Interviewer: What is the target, and where does the binder sit on it?

Designer: It is a DUF3224 domain-containing protein from Gordonia. The site spans beta strands bearing aromatic and aliphatic side chains, along with neighbouring loops. All structures and outcomes here come from computation, not measurement.

Interviewer: The target's sequence is: MSTSSTSRTHSVTATFQVTSWNEEKIYTTDDRTVEISGVTYPARGFSRADVAYSYQGDVTGTGTLAYLLTYIEGADAPTAGFEAFEGSIDGHEGSLVLRHNGFHNATGVHETVEIVEGLGTGGLAAMRGHAEIDLAGHSDDGYPITFHYTME

The starting design, a helical minibinder of 94 residues, is: SDELARMRELIARLEELVRRFREAHNLPKPDGDAMAALGAEFQALSDEFLAILARRRARGEESPESEALEERREAFYTAVSETLLHDQFFPPGQ

The predicted pose of the binder on its target:
């Protein structure tokens, strides 16, 4: 009957930068705070953030992330969100929704990022796949991300 | 005990890592590679401390000293993790 596709898995690399961050505290367990470079964070609780990304490399474009992040003293602190990406991935142009799931800790931000099936447009409508974010340290030139994808 | 002595040693090492991490961060141009290495070492030593603490708690061997050491670990950890979150998430000129 039908034969299976022989789609290859592709890998492409990029860097991304956060270009805006607008955070609102939703819940705190107490009034304690942490201050870093003049910015005050809750010590324990969670926030919502509206985040913008810029992508460079084999991924180009912008992302708008609706993000939830926790603050936990001394442990991995969960994060989650959905990103609306617009641009090009490996020459495929359109839009995608990306599901972020992860945490931040003493090494940095660590996330799995999944392409949400059924929400792509244009040249990205058939794209399936994921990426990983494992940040470390400080960078003024953006942070690395690698996408792994198939076209279905 | 050997465990409590190791916990004290780990806290002293974590304190030193925080100091070096802050020094790397506070340079006119932050030393991002140093921060990455220091954060990774910090996480590994913190995990060892927590493993010891968990075993002691499971045996009912917590003490005022071991709990005070845990409070210090949490403070050092938070200083590192929040600095990295700030740097990785906040655009310049917050």

Each variant is built on the best design so far, the template, and compared with it. What happens with Tyr77 to Ile, in the binder's third helix?

Designer: That variant is a far poorer predicted binder. Tyr77 lies against the target's Gly74, Ala75, Asn105 and Ala106, whereas with Ile the binder has no reliable placement. Glycine and alanine leave the loop backbone exposed, and a flat ring probably covers that surface better than a short, branched side chain.

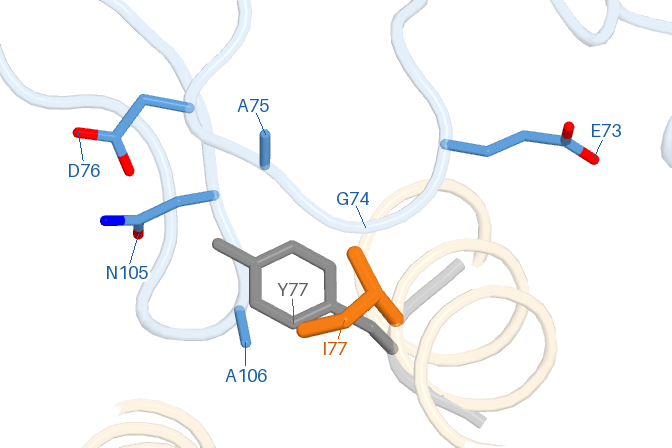
Tyr77 to Ile, overlaid on the template's pose, with the old side chain in gray, the new in orange and target residues including Gly74, Ala75, Asn105 and Ala106 in blue. The close-ups each come from a single predicted structure, whose polar contacts are dashed; some don't hold up in repeat predictions, and the text doesn't count them.

Interviewer: And Tyr77 to Trp, together with Ala36 to Arg in the second helix?

Designer: It is predicted to bind worse. Trp77 keeps the tyrosine's partners and adds a hydrogen bond to the target's Ala75 backbone, while Arg36 adds one to the backbone of target His138. Elsewhere, amid other shifts, binder His86 loses its contact with target Ile36 and its hydrogen bond to target Tyr41. The larger ring may displace the helix, but either mutation could be responsible.

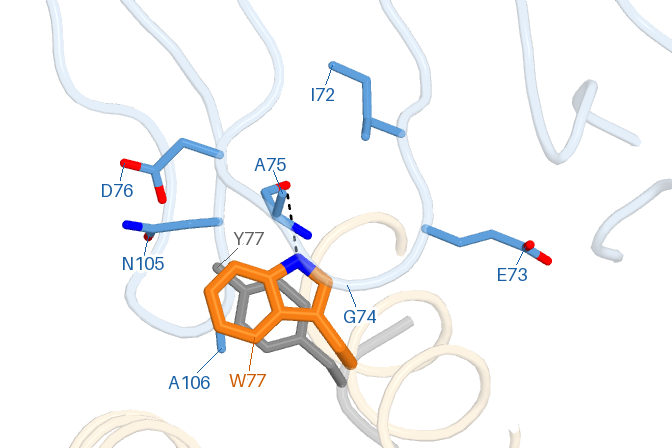
Tyr77 to Trp, with target residues Ile72 through Asp76, Asn105 and Ala106.

Interviewer: What about His86 to Trp, toward the end of the third helix?

Designer: Predicted binding is far worse. His86 fits against the target's Ile36, Ser37, Val39 and Tyr41, and hydrogen-bonds to that tyrosine. Trp still touches Tyr41 but turns toward target Trp21 and Glu23, giving up the bond and the other partners. The spot seems to suit a compact polar ring.

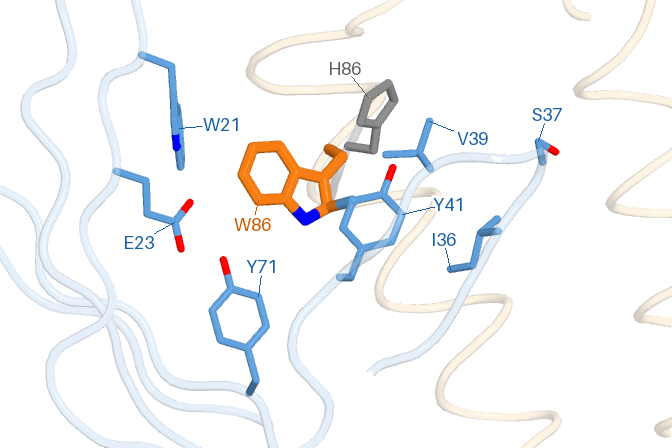
His86 to Trp, among target residues Trp21, Glu23, Ile36, Ser37, Val39 and Tyr41.

Interviewer: How do Ser81 to Tyr and Gln88 to Val fare, on the same helix?

Designer: They make a far poorer predicted binder. In the template, Ser81 touches target Asn105, and Gln88 rests on target Leu135 and Tyr143 while hydrogen-bonding to the backbones of Val109 and Gly137. The variant cannot be placed with confidence. Tyr might crowd the interface, or Val might be too short, and the pair cannot separate these possibilities.

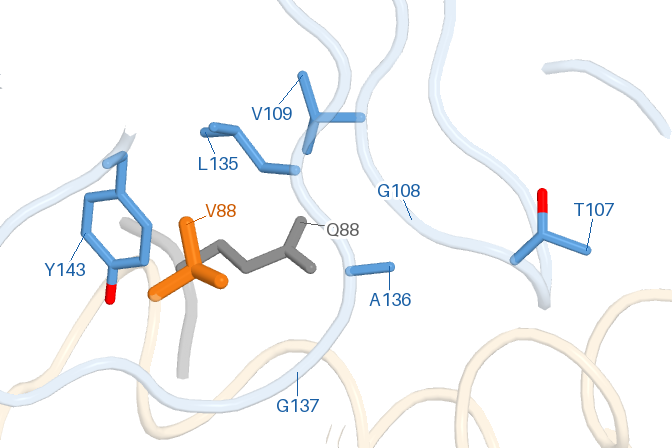
Gln88 to Val, with target residues Val109, Leu135, Gly137 and Tyr143.

Interviewer: Suppose Gly39 goes to Gln and Tyr77 to Met.

Designer: This too is predicted to bind far worse, and its position on the target is uncertain. Gly39, in the second helix, only grazes target Ala106 and Thr107, where a longer side chain may not fit. Met removes the ring at 77, as Ile does, so that loss is a plausible contributor.

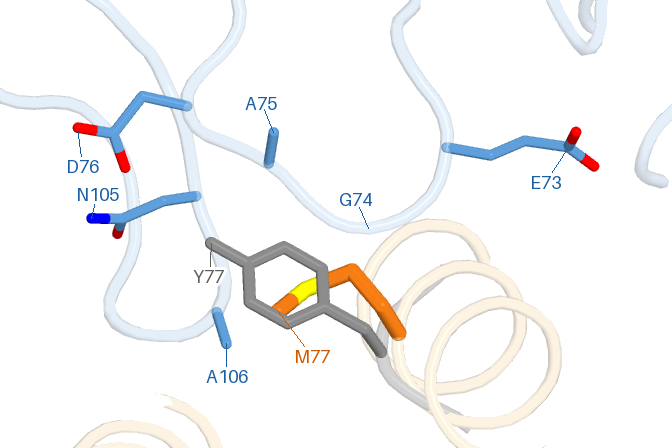
Tyr77 to Met, overlaid on the template's pose, near target Gly74, Ala75, Asn105 and Ala106.

Interviewer: What does Asp87 to Glu do?

Designer: It leaves predicted binding about the same. From the third helix, either acid touches target His138 and hydrogen-bonds to it, so the extra length appears to add little. The starting design remains the template.

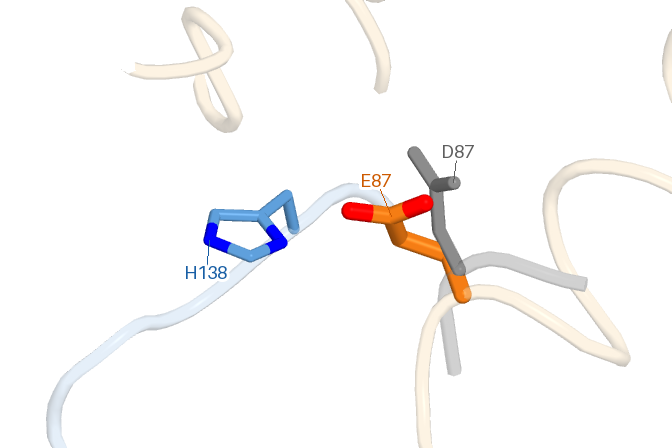
Asp87 to Glu, beside target His138.

Interviewer: And Glu82 to Leu with Phe89 to Lys, both in the third helix?

Designer: That is a better predicted binder, and it becomes the template. Glu82 holds a charge against the target's largely nonpolar Val34, Ile36 and Tyr71. Leu keeps those contacts and adds target Tyr41. Phe89 touches target Trp21, Tyr67 and Val109, whereas Lys lies along Trp21 and Tyr41 and forms a salt bridge with target Glu23. Both exchanges make chemical sense, though neither can be credited alone.

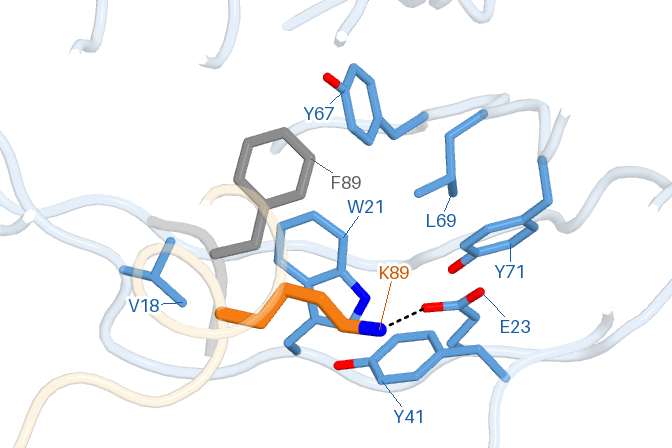
Phe89 to Lys, with target residues Trp21, Glu23, Tyr41 and Tyr67.

Interviewer: From there, what about Leu84 to Met and Lys89 to Arg?

Designer: The variant is predicted to bind about as well, so neither mutation is kept. Met84 covers the target's Thr107, Gly108 and Gly137 as Leu does, and also reaches Ala136. Arg89 preserves the aromatic contacts and the salt bridge to target Glu23, suggesting that either long, positive side chain serves.

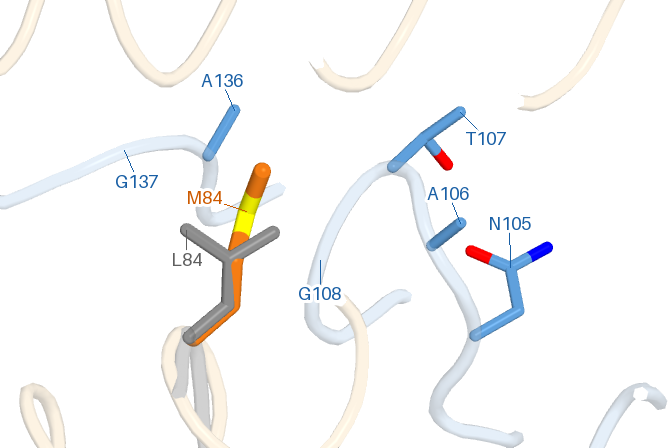
Leu84 to Met, with target residues Thr107, Gly108, Ala136 and Gly137.

Interviewer: How about Leu82 to Phe, plus Phe90 to Tyr in the binder's tail?

Designer: It is neither a better nor a poorer predicted binder. Phe82 extends the leucine's contacts to target Ile72 and His104, while either ring at 90 only brushes target Val39 and Tyr41. Binder Pro30 and Met35 meanwhile lose touch with target His138, so gains and losses may cancel. The template stays.

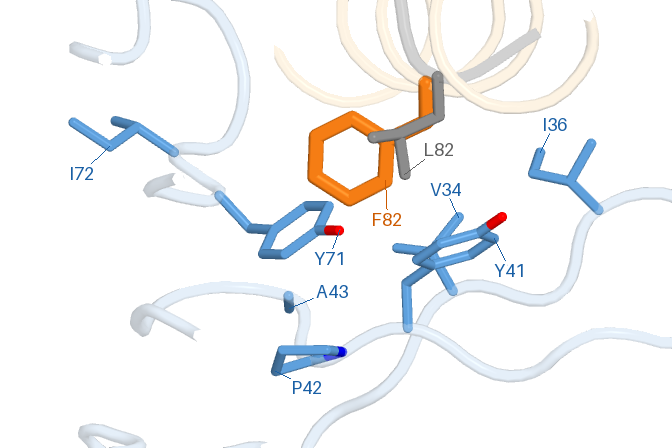
Leu82 to Phe, among target residues Val34, Ile36, Tyr41, Tyr71 and Ile72.

Interviewer: What comes of Gln88 to Ile?

Designer: This variant is predicted to bind better, and Ile88 is carried forward. In the template, Gln88 rests on target Leu135 and Tyr143 but has already lost its hydrogen bond to Val109. Ile contacts all of these and target Gly137, and its backbone hydrogen-bonds to Tyr143. A nonpolar side chain apparently suits this hydrophobic pocket. The earlier Val is shorter and comes with Tyr81 on a different template, so it is not a clean comparison.

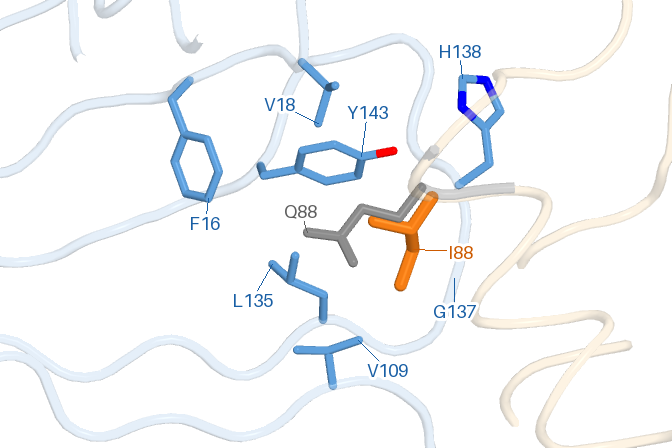
Gln88 to Ile, with target residues Val109, Leu135, Gly137 and Tyr143.

Interviewer: And Leu50 to Arg, in the second helix?

Designer: Predicted binding hardly moves, and Leu stays. It has no consistent contact with the target, and Arg only skims target Gly74 and Ala75. The position is probably too peripheral to matter much.

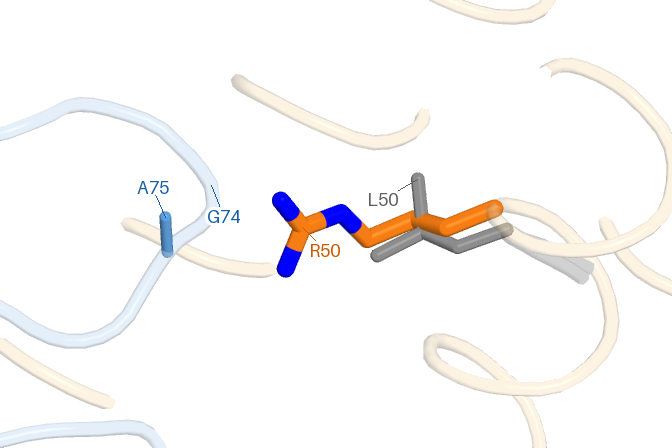
Leu50 to Arg, near target Gly74 and Ala75.

Interviewer: What about Ala79 to Glu, in the third?

Designer: It is a comparable predicted binder and is not adopted. Both side chains make only glancing contact with target Ile36, so the added charge presumably stays exposed to water, where it costs little.

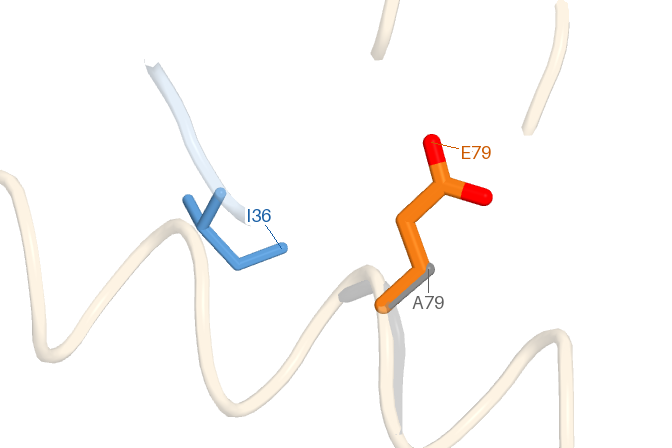
Ala79 to Glu, near target Ile36.

Interviewer: How does Ser81 to Lys fare alongside Phe90 to Tyr?

Designer: The pair is predicted to bind much like the template, which is retained. Ser81 touches target Asn105, while Lys also reaches His104 and hydrogen-bonds to the backbones of target Ile72 and Ala75. Tyr90, however, sits more loosely on target Trp21 than Phe does. Position 81 can evidently hold a long, flexible side chain, though extra hydrogen bonds need not bring a net gain.

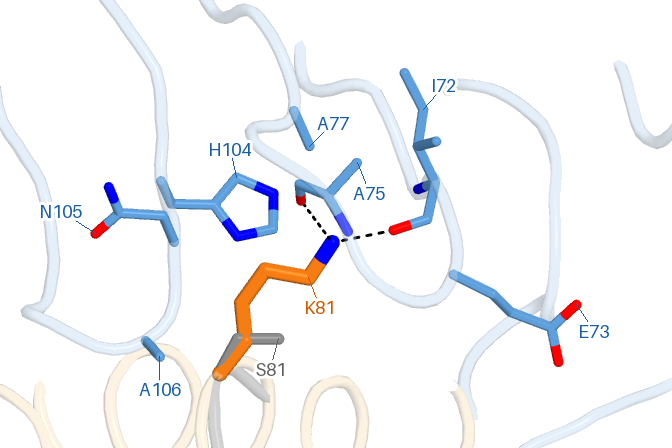
Ser81 to Lys, with target residues Ile72, Ala75, His104 and Asn105.

Interviewer: And Val80 to Ile?

Designer: There is no real change in predicted binding, so Val remains. Either residue leans from the third helix onto target Ala106, and the extra carbon finds no new partner.

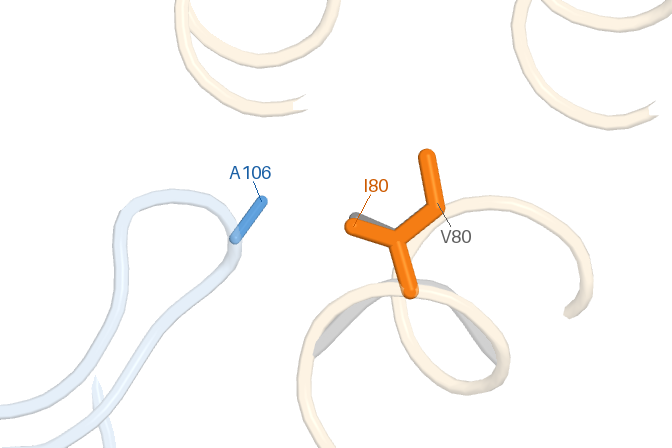
Val80 to Ile, beside target Ala106.

Interviewer: What happens with Phe42 to Val, in the second helix, and Tyr77 to His?

Designer: The result is a better predicted binder and the new template. Val42 settles against target Ala106, which Phe only grazes in the preceding template. His77 keeps the tyrosine's contacts with target Gly74, Ala75, Asn105 and Ala106. Binder Gln43 and Ser81 also gain hydrogen bonds to Asn105. Smaller side chains may let the helices sit closer while preserving a ring at 77, but each mutation's share is unknown.

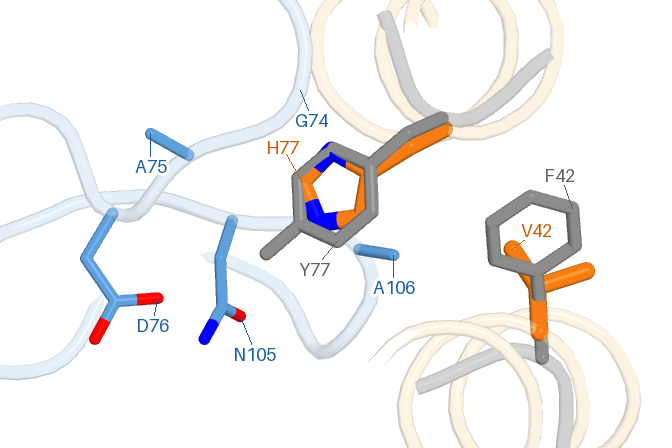
Tyr77 to His and Phe42 to Val, with target residues Gly74, Ala75, Asn105 and Ala106.

Interviewer: What of Val80 to Tyr, with Pro91 to Asp in the tail?

Designer: That variant is predicted to bind far worse. Tyr80 still contacts just Ala106 on the target. Pro91 rests on target His138, whereas Asp only hovers near His138, Ser139 and Tyr143. Binder Gln43 also loses its hydrogen bond to target Asn105. Bulk at 80, a floppier tail without proline, or both could explain the drop.

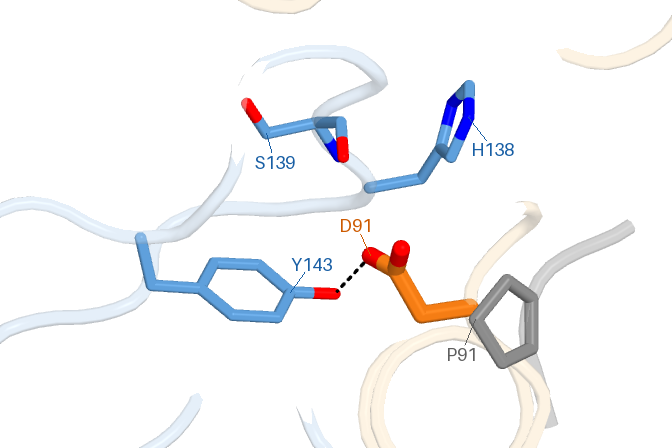
Pro91 to Asp, near target His138, Ser139 and Tyr143.

Interviewer: And Ala40 to Ile with Phe90 to Asp?

Designer: Predicted binding is about level, and neither is kept. Position 40, in the second helix, stays at the fringe of target Ala106 and Thr107. Asp90 gives up the contact with target Trp21, and its backbone hydrogen-bonds to target His138. Binder Pro91 leaves His138 as Pro92 meets target Gln17, so the tail seems to trade one arrangement for another.

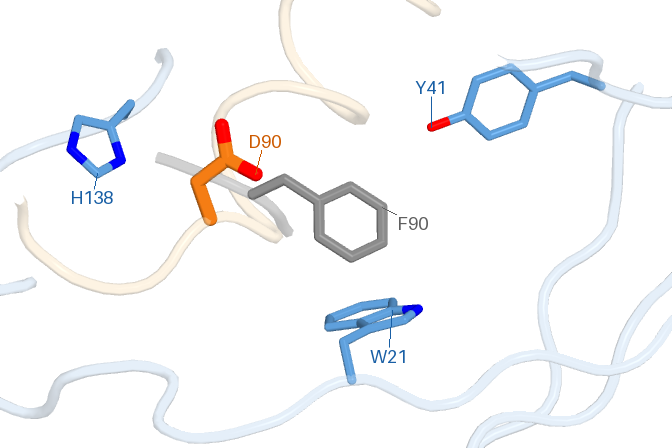
Phe90 to Asp, with target residues Trp21, Tyr41 and His138.

Interviewer: Which design comes out best overall?

Designer: The one carrying Phe42 to Val, Tyr77 to His, Glu82 to Leu, Gln88 to Ile and Phe89 to Lys. It is a far better predicted binder than the start, with a confidently modelled interface.

Its sequence is: SDELARMRELIARLEELVRRFREAHNLPKPDGDAMAALGAEVQALSDEFLAILARRRARGEESPESEALEERREAFHTAVSLTLLHDIKFPPGQ

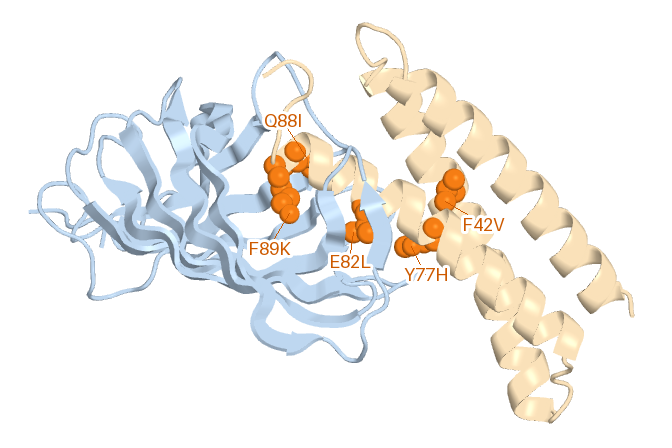
The whole final complex, with the target in pale blue, the binder in pale orange and the side chains that differ from the start as orange spheres.

Interviewer: So what does this target want from a binder?

Designer: The predictions favor an interface carried by the binder's third helix. At 77 they favor a modest ring against the target's Gly74 and Ala106 loops, with His alongside Val42 the best combination seen. At 86 they favor His, hydrogen-bonded to target Tyr41, and at 88 the nonpolar Ile, among target Val109, Leu135 and Tyr143. They also favor a hydrophobic residue at 82, on target Val34 and Ile36, paired with a long, positive one at 89 that reaches target Glu23.

Binder positions 40, 50, 79 and 90 tolerate the substitutions tried, as do 80, 84 and 87 when the change is conservative. The clearest things to avoid are Ile at 77 and Trp at 86. Met or Trp at 77, Tyr at 80 or 81, Val at 88 and Asp at 91 also look unfavorable, as do Arg at 36 and Gln at 39, though each is seen only alongside another mutation.